# A minibinder against a DUF4183 domain-containing protein

The target is a DUF4183 domain-containing protein from Bacillaceae.

Target sequence: MNNNFCYCPPVPPTPPPPSNVLKAETSQYTAISDGVKTVYTNQDKVPEYSTSDILNPNDVSYINLFINGILQPATIYNVQPGSLQLLVDQSDIPRNGVPIILQFIKILSN

Starting binder sequence: RLREAIRRLREENRDAIERARREGYAVITTVIPDEFLPDGDVRAAVNLIALNPGQQELISGVVVRATPREVREALEALRRQ

A model of the two together, with the target as the first chain:
């Protein structure tokens, strides 16, 4: 008689995903440039185009920065929890009205 | 219409999506509002991306005009893929 059968085994092994499809979570922080600032915080978030604050880089798999829809090299910015700093000269500050978008991607382990 | 663009992009790339998944990649759809337009809409980039812990690769993409509501709804719907 199997007396260990219940619907909640001690740690239900997470069954491997069917066909082993890798999954991901995404979120996005969006701000709008004012033409002068180089540091963006959670207070600058545009709620209509954001699903998160600025996340901790250690909690995600990828961070992508888009300025005016253009993906930026990682060398021109630094992300910390709640803070984005653009490492650009004054002549390269995004113009007023340009979208500043951080995309966070977390790959979920099997 | 943004939802339709996402659906068509996935349909047109079905074989590539299935192959990427069999090869162990996550396949996600992303929506980036590239530009705010004067009438209050946005120009949005819709991309299909294959990724794993080591690399990201674009499968295909399209640019569409969308309303703020459409973008917000898409972002929420696309949080888990």
């Amino acid at each position: 008689m199997n007396n260990n059968f219940c619907y909640c085994p001690p740690v239900p092994p997470t069954p491997p995903p069917p066909s082993n499809v890798l999954k991901a979570e995404t979120s996005q922080y969006t701000a709008i440039s004012d033409g002068v600032k180089t540091v963006y915080t959670n207070q600058d978030k545009v709620p209509e185009y954001s699903t998160s604050d600025i996340l901790n880089p250690n909690d995600v798999s990828y961070i992508n920065l888009f300025i005016n829809g253009i993906l930026q090299p990682a060398t021109i910015y630094n992300v910390q929890p709640g803070s984005l700093q653009l490492l650009v000269d004054q002549s390269d500050i995004p113009r007023n009205g340009v979208p500043i978008i951080l995309q966070f991607i977390k790959i979920l382990s099997n | 219409r943004l939802r339709e663009a996402i659906r068509r992009l996935r349909e047109e790339n079905r074989d590539a999506i299935e192959r990427a998944r069999r090869e162990g990649y996550a396949v996600i759809t992303t929506v980036i509002p590239d530009e705010f337009l004067p009438d209050g809409d946005v120009r949005a980039a819709v991309n299909l991306i294959a990724l794993n812990p080591g690399q990201q690769e674009l499968i295909s993409g399209v640019v569409v005009r969308a309303t703020p509501r459409e973008v917000r709804e898409a972002l929420e719907a696309l949080r888990r893929q």

All structures here are computed, and whether a change helps or harms binding is a prediction that no measurement has confirmed.

## Helix 2 and the target's Glu48 loop

The first trial, R72K, replaces an arginine in binder helix 2 that hydrogen-bonds to the backbone of the target's Pro47 and Ser50. Predicted binding is essentially unchanged, and the starting design remains the parent sequence. Lysine preserves those bonds and also rests against the target's Glu48, suggesting that either long, positive side chain can serve as the donor.

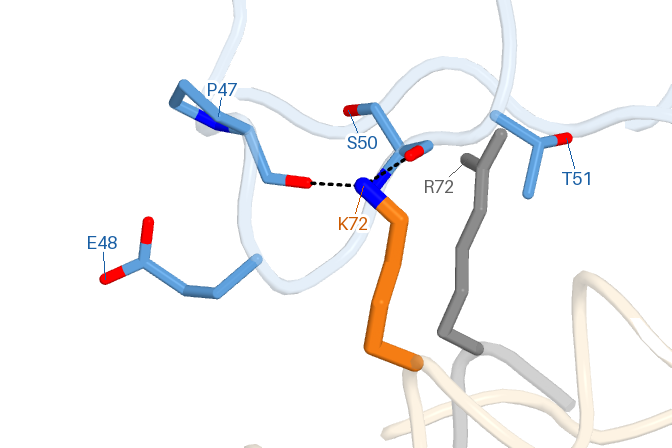
R72K is shown with the target's Pro47, Glu48, Ser50 and Thr51, the old side chain in gray, the new one in orange and target residues in blue. These views use one predicted model apiece and draw its polar contacts as dashes; the description keeps to bonds found in a majority of the models.

In the same helix, P68I removes a proline that lies against the target's Tyr49. This variant is predicted to bind worse and is dropped. Isoleucine touches both Tyr49 and the neighboring Glu48, so lost contact is not the explanation. A branched hydrocarbon may be a poor partner for the glutamate's charge.

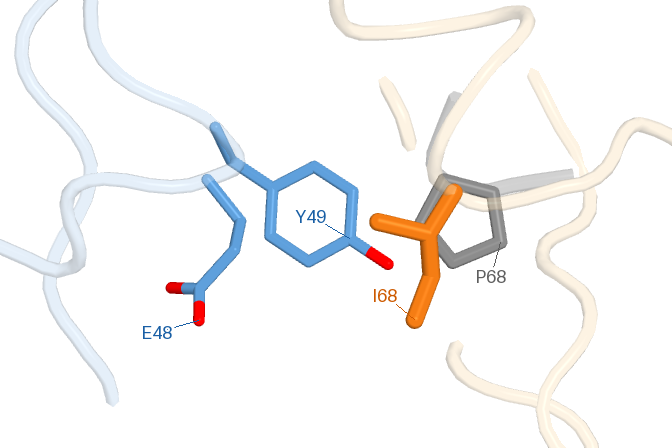
P68I is shown beside the target's Glu48 and Tyr49.

## The binder's strands

A26M/Q56Y/R72V alters Ala26 in strand 1, which touches the target's Leu22; Gln56 in strand 3, which lies on the target's Tyr62 and hydrogen-bonds to its Asn64; and Arg72. The combination is predicted to destabilize the complex severely. No reliable bound arrangement emerges, so crowding by the larger residues and loss of hydrogen bonds remain only possibilities.

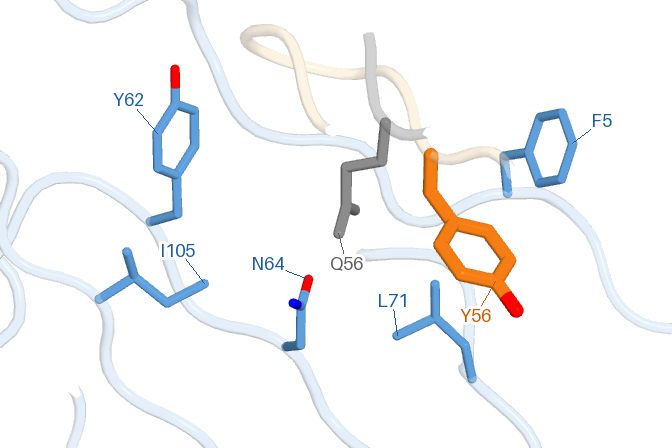
Q56Y is shown with the target's Phe5, Tyr62, Asn64, Leu71 and Ile105.

E35Q/Q56N/R72Y revisits Gln56 and Arg72 and adds Glu35 of strand 1, which only grazes the target's Pro99. The result is predicted to bind far worse. Gln35 stays peripheral, Asn56 no longer hydrogen-bonds to the target's Asn64, and Tyr72 leans on its Glu48 without the former backbone bonds. Asparagine keeps the amide but probably lacks the reach, although its share of the loss cannot be separated.

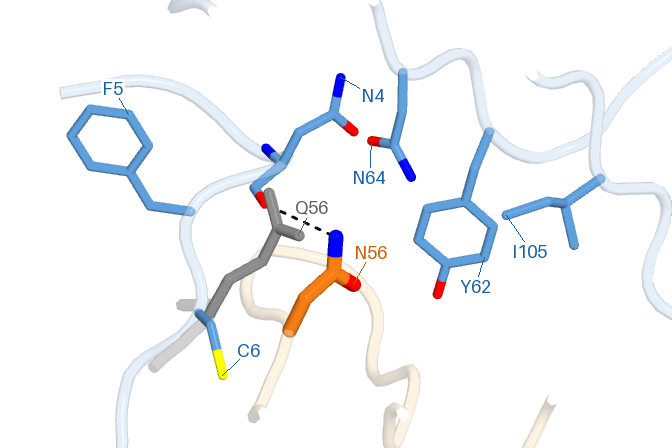
Q56N is shown with the target's Asn4, Phe5, Cys6, Tyr62, Asn64 and Ile105.

I28Y/Q56V/E76N changes Ile28 in strand 1, which rests on the target's Ile105, along with Gln56 and the helix 2 residue Glu76, which brushes the target's Thr51. A large destabilization of the complex is predicted, and the binder cannot be placed with confidence. All the variants replacing Gln56 fare badly and are discarded, which hints at its importance, but each carries other mutations too.

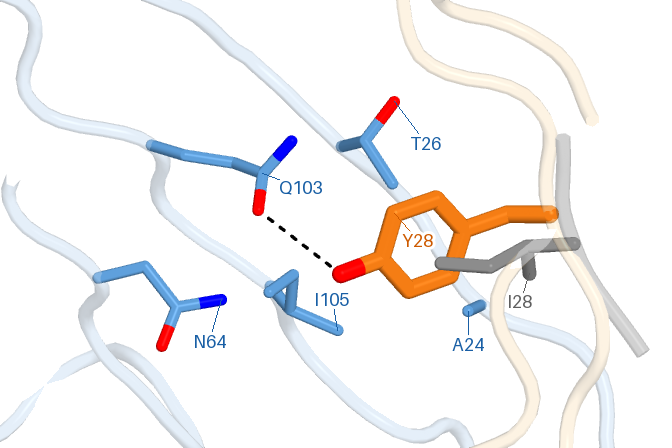
I28Y is shown with the target's Ala24, Thr26, Asn64, Gln103 and Ile105.

E35W puts a large aromatic group where the binder's glutamate scarcely reaches the target's Pro99. The mutation is predicted to destabilize the complex and is not kept. Tryptophan does gain contact with the target's Asn68, so the contacts leave the result unexplained; this polar spot may offer a large ring little reward.

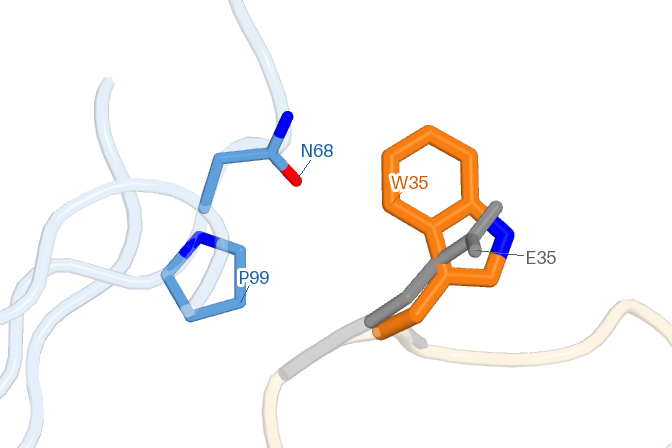
E35W is shown beside the target's Asn68 and Pro99.

In strand 2, L51N replaces a leucine nestled against the target's Ile105 and Ile107. The variant is predicted to bind much worse, leaving the parent sequence unchanged. Asn51 lies against the target's Tyr62 instead, and the binder's Asn52 and Pro53 lose their backbone hydrogen bonds to that tyrosine. A polar amide suits an isoleucine patch poorly, and losing this hydrophobic anchor probably unsettles the adjoining segment.

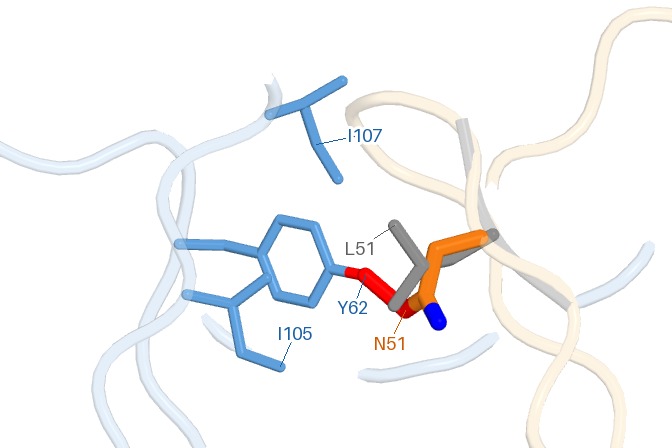
L51N is shown with the target's Tyr62, Ile105 and Ile107, the old binder laid onto the new pose.

## Around the target's Gly69, Tyr49 and Leu22

D34Y replaces an aspartate in strand 1 that sits against the target's Gly69. It is predicted to stabilize the complex, and the variant becomes the parent sequence. Tyrosine touches the same glycine, whose exposed backbone may suit a flat ring better than a carboxylate. The binder's Val31 also gains a backbone hydrogen bond to the target's Gln28, but that bond appears in several poorer variants and is unlikely to explain the gain.

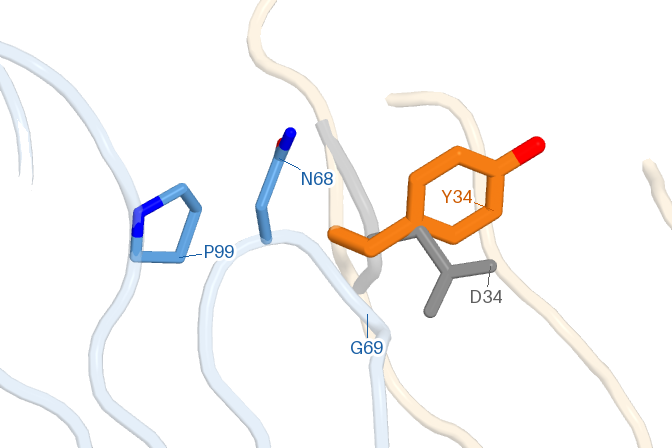
D34Y is shown with the target's Asn68, Gly69 and Pro99.

R21E/P33I/P68R changes Arg21 in helix 1, which has no consistent target contact in this parent; Pro33 in strand 1, which touches the target's Tyr49 and Ile101; and Pro68, also on Tyr49. This design is predicted to bind better, and all three mutations pass into the parent sequence. Glu21 just brushes the target's Asn20, Ile33 retains only the Tyr49 contact, and the binder's Tyr34 loosens from Gly69. Arg68 lies against the target's Glu48 and Tyr49, forming a salt bridge with the first and a hydrogen bond with the second. Charge pairing, which isoleucine could not offer, is a plausible source of the gain, though the trial does not isolate it.

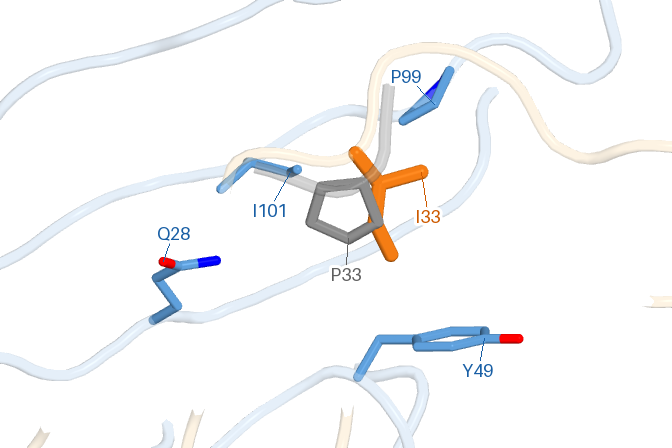
P33I is shown with the target's Gln28, Tyr49, Pro99 and Ile101.

L75Q exchanges a helix 2 leucine that rests on the target's Tyr49 for a polar residue. The mutation is predicted to destabilize the complex greatly and is rejected. Gln75 leaves the ring, touches the target's Thr51 and hydrogen-bonds to its Gln28, while the binder's Val31 loses its own bond to Gln28. The new polar contact apparently cannot repay the loss of nonpolar cover on Tyr49.

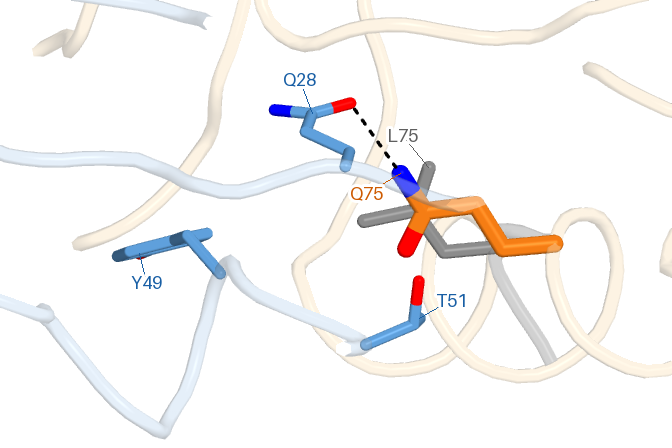
L75Q is shown with the target's Gln28, Tyr49 and Thr51.

A26E/G54F/L75V combines changes at the binder's Ala26, on the target's Leu22; Gly54, a loop residue grazing the target's Tyr62; and Leu75, on its Tyr49. Far worse binding is predicted, so the parent stands. With no dependable pose, the cause is open: the mutations put a charge beside a leucine, stiffen a loop and shorten a hydrophobic contact all at once.

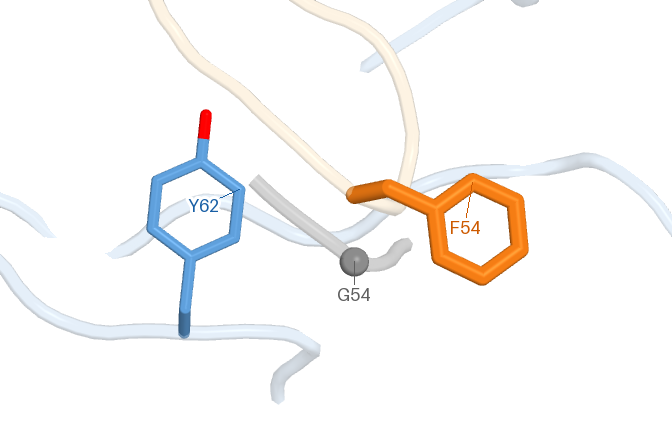
G54F is shown beside the target's Tyr62.

A26G removes only the methyl group with which the binder's alanine meets the target's Leu22. This variant is predicted to bind worse and is set aside. Glycine hardly reaches the leucine, the binder's Val31 loses its bond to the target's Gln28, and its Val42 comes away from Tyr49. The methyl group likely supplies useful packing, and glycine's flexibility may also loosen the strand.

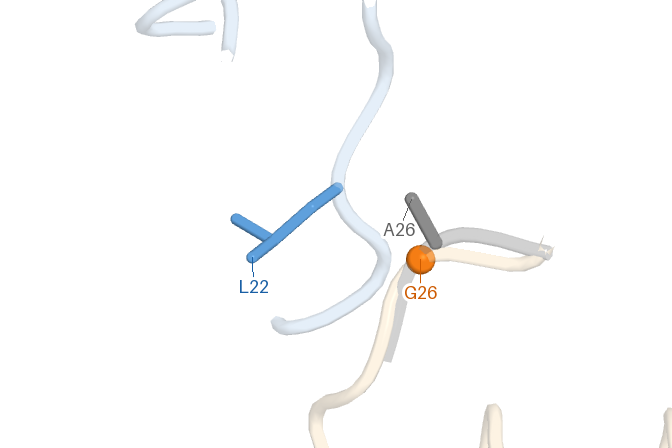
A26G is shown beside the target's Leu22.

## The binder's C-terminus and the loop at Tyr62

E21L/P53S/R79L alters the binder's peripheral Glu21; Pro53, a loop residue on the target's Ile107; and Arg79 in helix 2, which pairs backbone to backbone with the target's Thr26 and touches its Thr51. Together they are predicted to destabilize the complex sharply, and none is retained. Leu21 grazes the target's Val21, Ser53 makes a backbone hydrogen bond to Tyr62, and Leu79 keeps only the Thr51 contact. The binder shifts, and its residues 78, 79 and 81 lose their backbone bonds to the target's Thr26 and Ala24. That detachment probably matters, whichever mutation causes it.

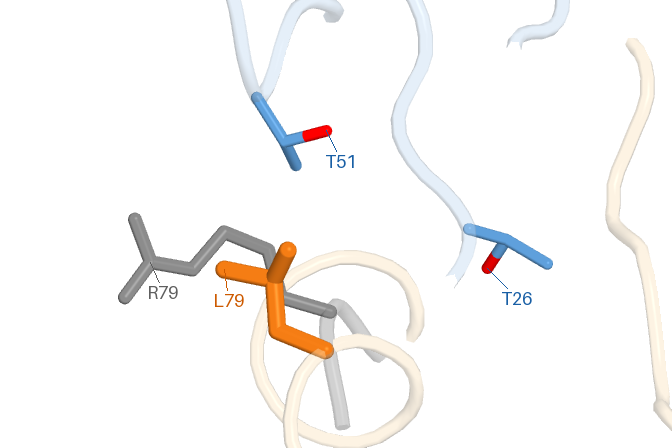
R79L is shown beside the target's Thr26 and Thr51.

N52F changes a strand 2 residue joined to the target's Tyr62 by a backbone hydrogen bond. The prediction is for worse binding, and the parent keeps asparagine. Phe52 preserves that bond, but the binder's Gln55 loses its own to Tyr62, and Pro53 leaves the target's Ile107. The bulky ring may distort the adjacent loop.

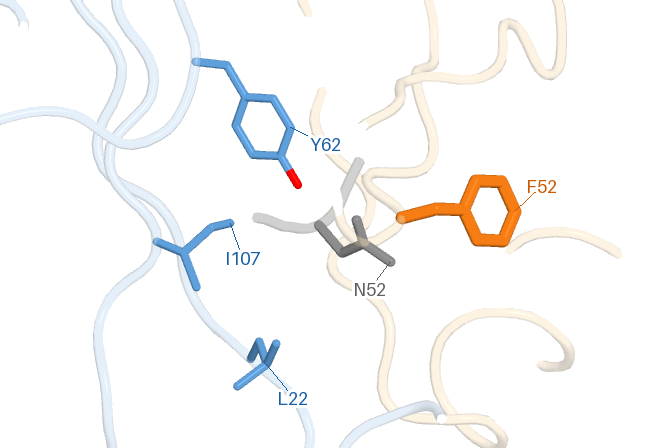
N52F is shown with the target's Leu22, Tyr62 and Ile107.

Q81I replaces the binder's last residue, whose backbone pairs with that of the target's Ala24. Predicted to destabilize the complex, it is not carried forward. Ile81 loses the pairing and only skims the target's Ala24 and Glu25. A branched, nonpolar side chain may sit poorly beside that glutamate and pull the backbone away with it.

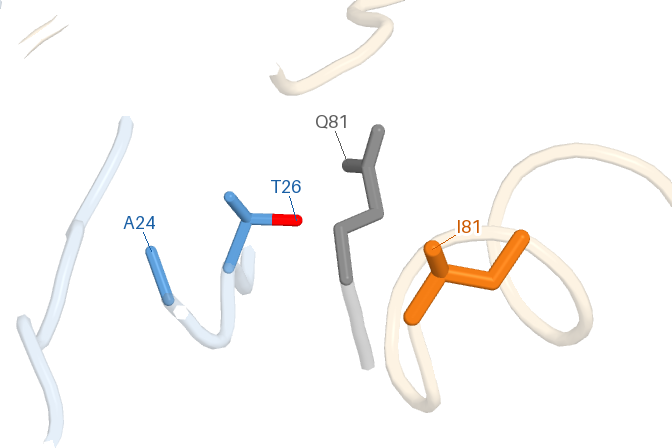
Q81I is shown beside the target's Ala24 and Thr26.

Y34F/E35K/V42G changes the binder's Tyr34, now only lightly touching the target's Asn68, Gly69 and Pro99; Glu35, also near Pro99; and Val42 in strand 2, which rests on the target's Tyr49. The variant is predicted to bind far worse and is discarded. No trustworthy complex is obtained. Glycine could both uncover Tyr49 and weaken the strand, but the lost hydroxyl and reversed charge may contribute as well.

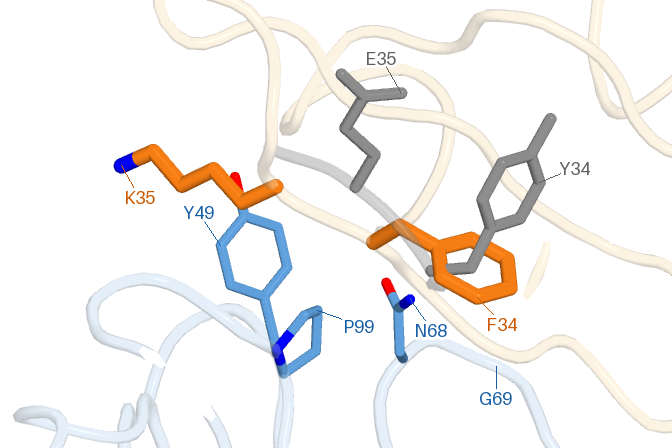
Y34F and E35K are shown with the target's Tyr49, Asn68, Gly69 and Pro99, the variant laid onto the earlier design's pose.

P53D puts a charge in place of the binder's loop proline on the target's Ile107. Predicted binding stays about level, and the parent sequence is retained. Asp53 merely brushes the target's Tyr62, while the binder's Leu51 gains contact with that tyrosine and Gly54 forms a backbone hydrogen bond to it. These adjustments may offset the lost proline contact.

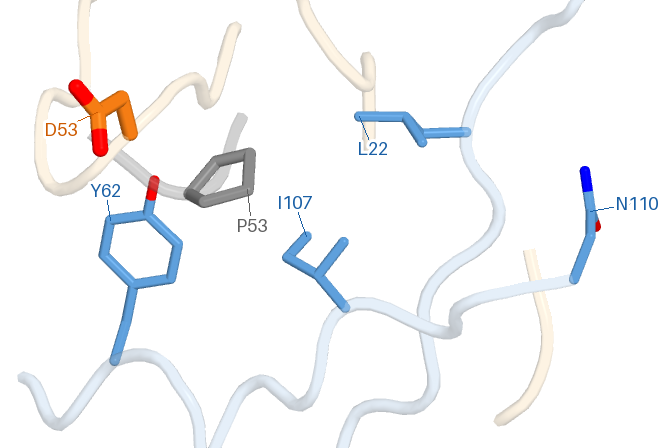
P53D is shown with the target's Leu22, Tyr62, Ile107 and Asn110.

## The whole interface

The best design carries R21E/P33I/D34Y/P68R. It is predicted to bind far better than the starting design, and its interface is modelled with confidence.

Final binder sequence: RLREAIRRLREENRDAIERAEREGYAVITTVIIYEFLPDGDVRAAVNLIALNPGQQELISGVVVRATRREVREALEALRRQ

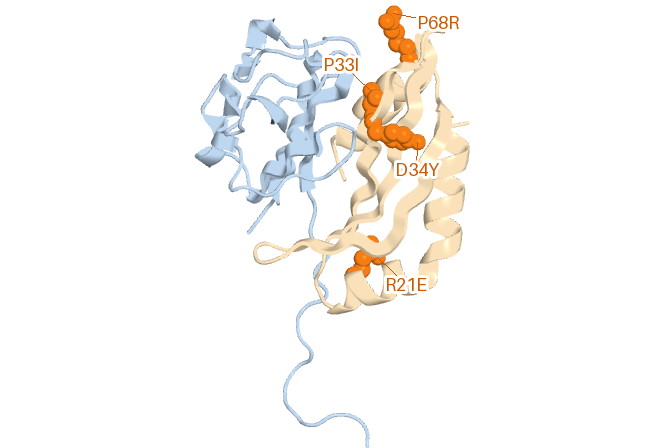
The final complex is shown with the target in pale blue, the binder in pale orange and side chains that differ from the start as orange spheres.

The predictions favor nonpolar cover for the target's hydrophobic residues. The binder's Ile33, Phe36, Val42, Val71 and Leu75 gather around the target's Tyr49, Leu51 and Ile28 meet its Ile105 patch, and Ile32 covers its Phe66 and Ile101. Single mutations give the clearest support for the leucines at 51 and 75, for alanine over glycine at 26 and for tyrosine over aspartate at 34.

Around these contacts, the models favor long polar side chains on the binder: arginine at 68 facing the target's Glu48, arginine or lysine at 72, and probably glutamine at 56 reaching the target's Asn64. They also favor intact backbone bonds from the binder's C-terminus to the target's Ala24 and Thr26, and from the region of binder residues 52 to 55 to its Tyr62. Binder position 53 tolerates aspartate.

The predictions argue against polar amides at binder positions 51 and 75, large aromatic rings at 35 and 52, and isoleucine at 68 or 81. At this target, a new contact is not by itself a predicted gain, especially when it displaces a hydrophobic anchor or a backbone bond.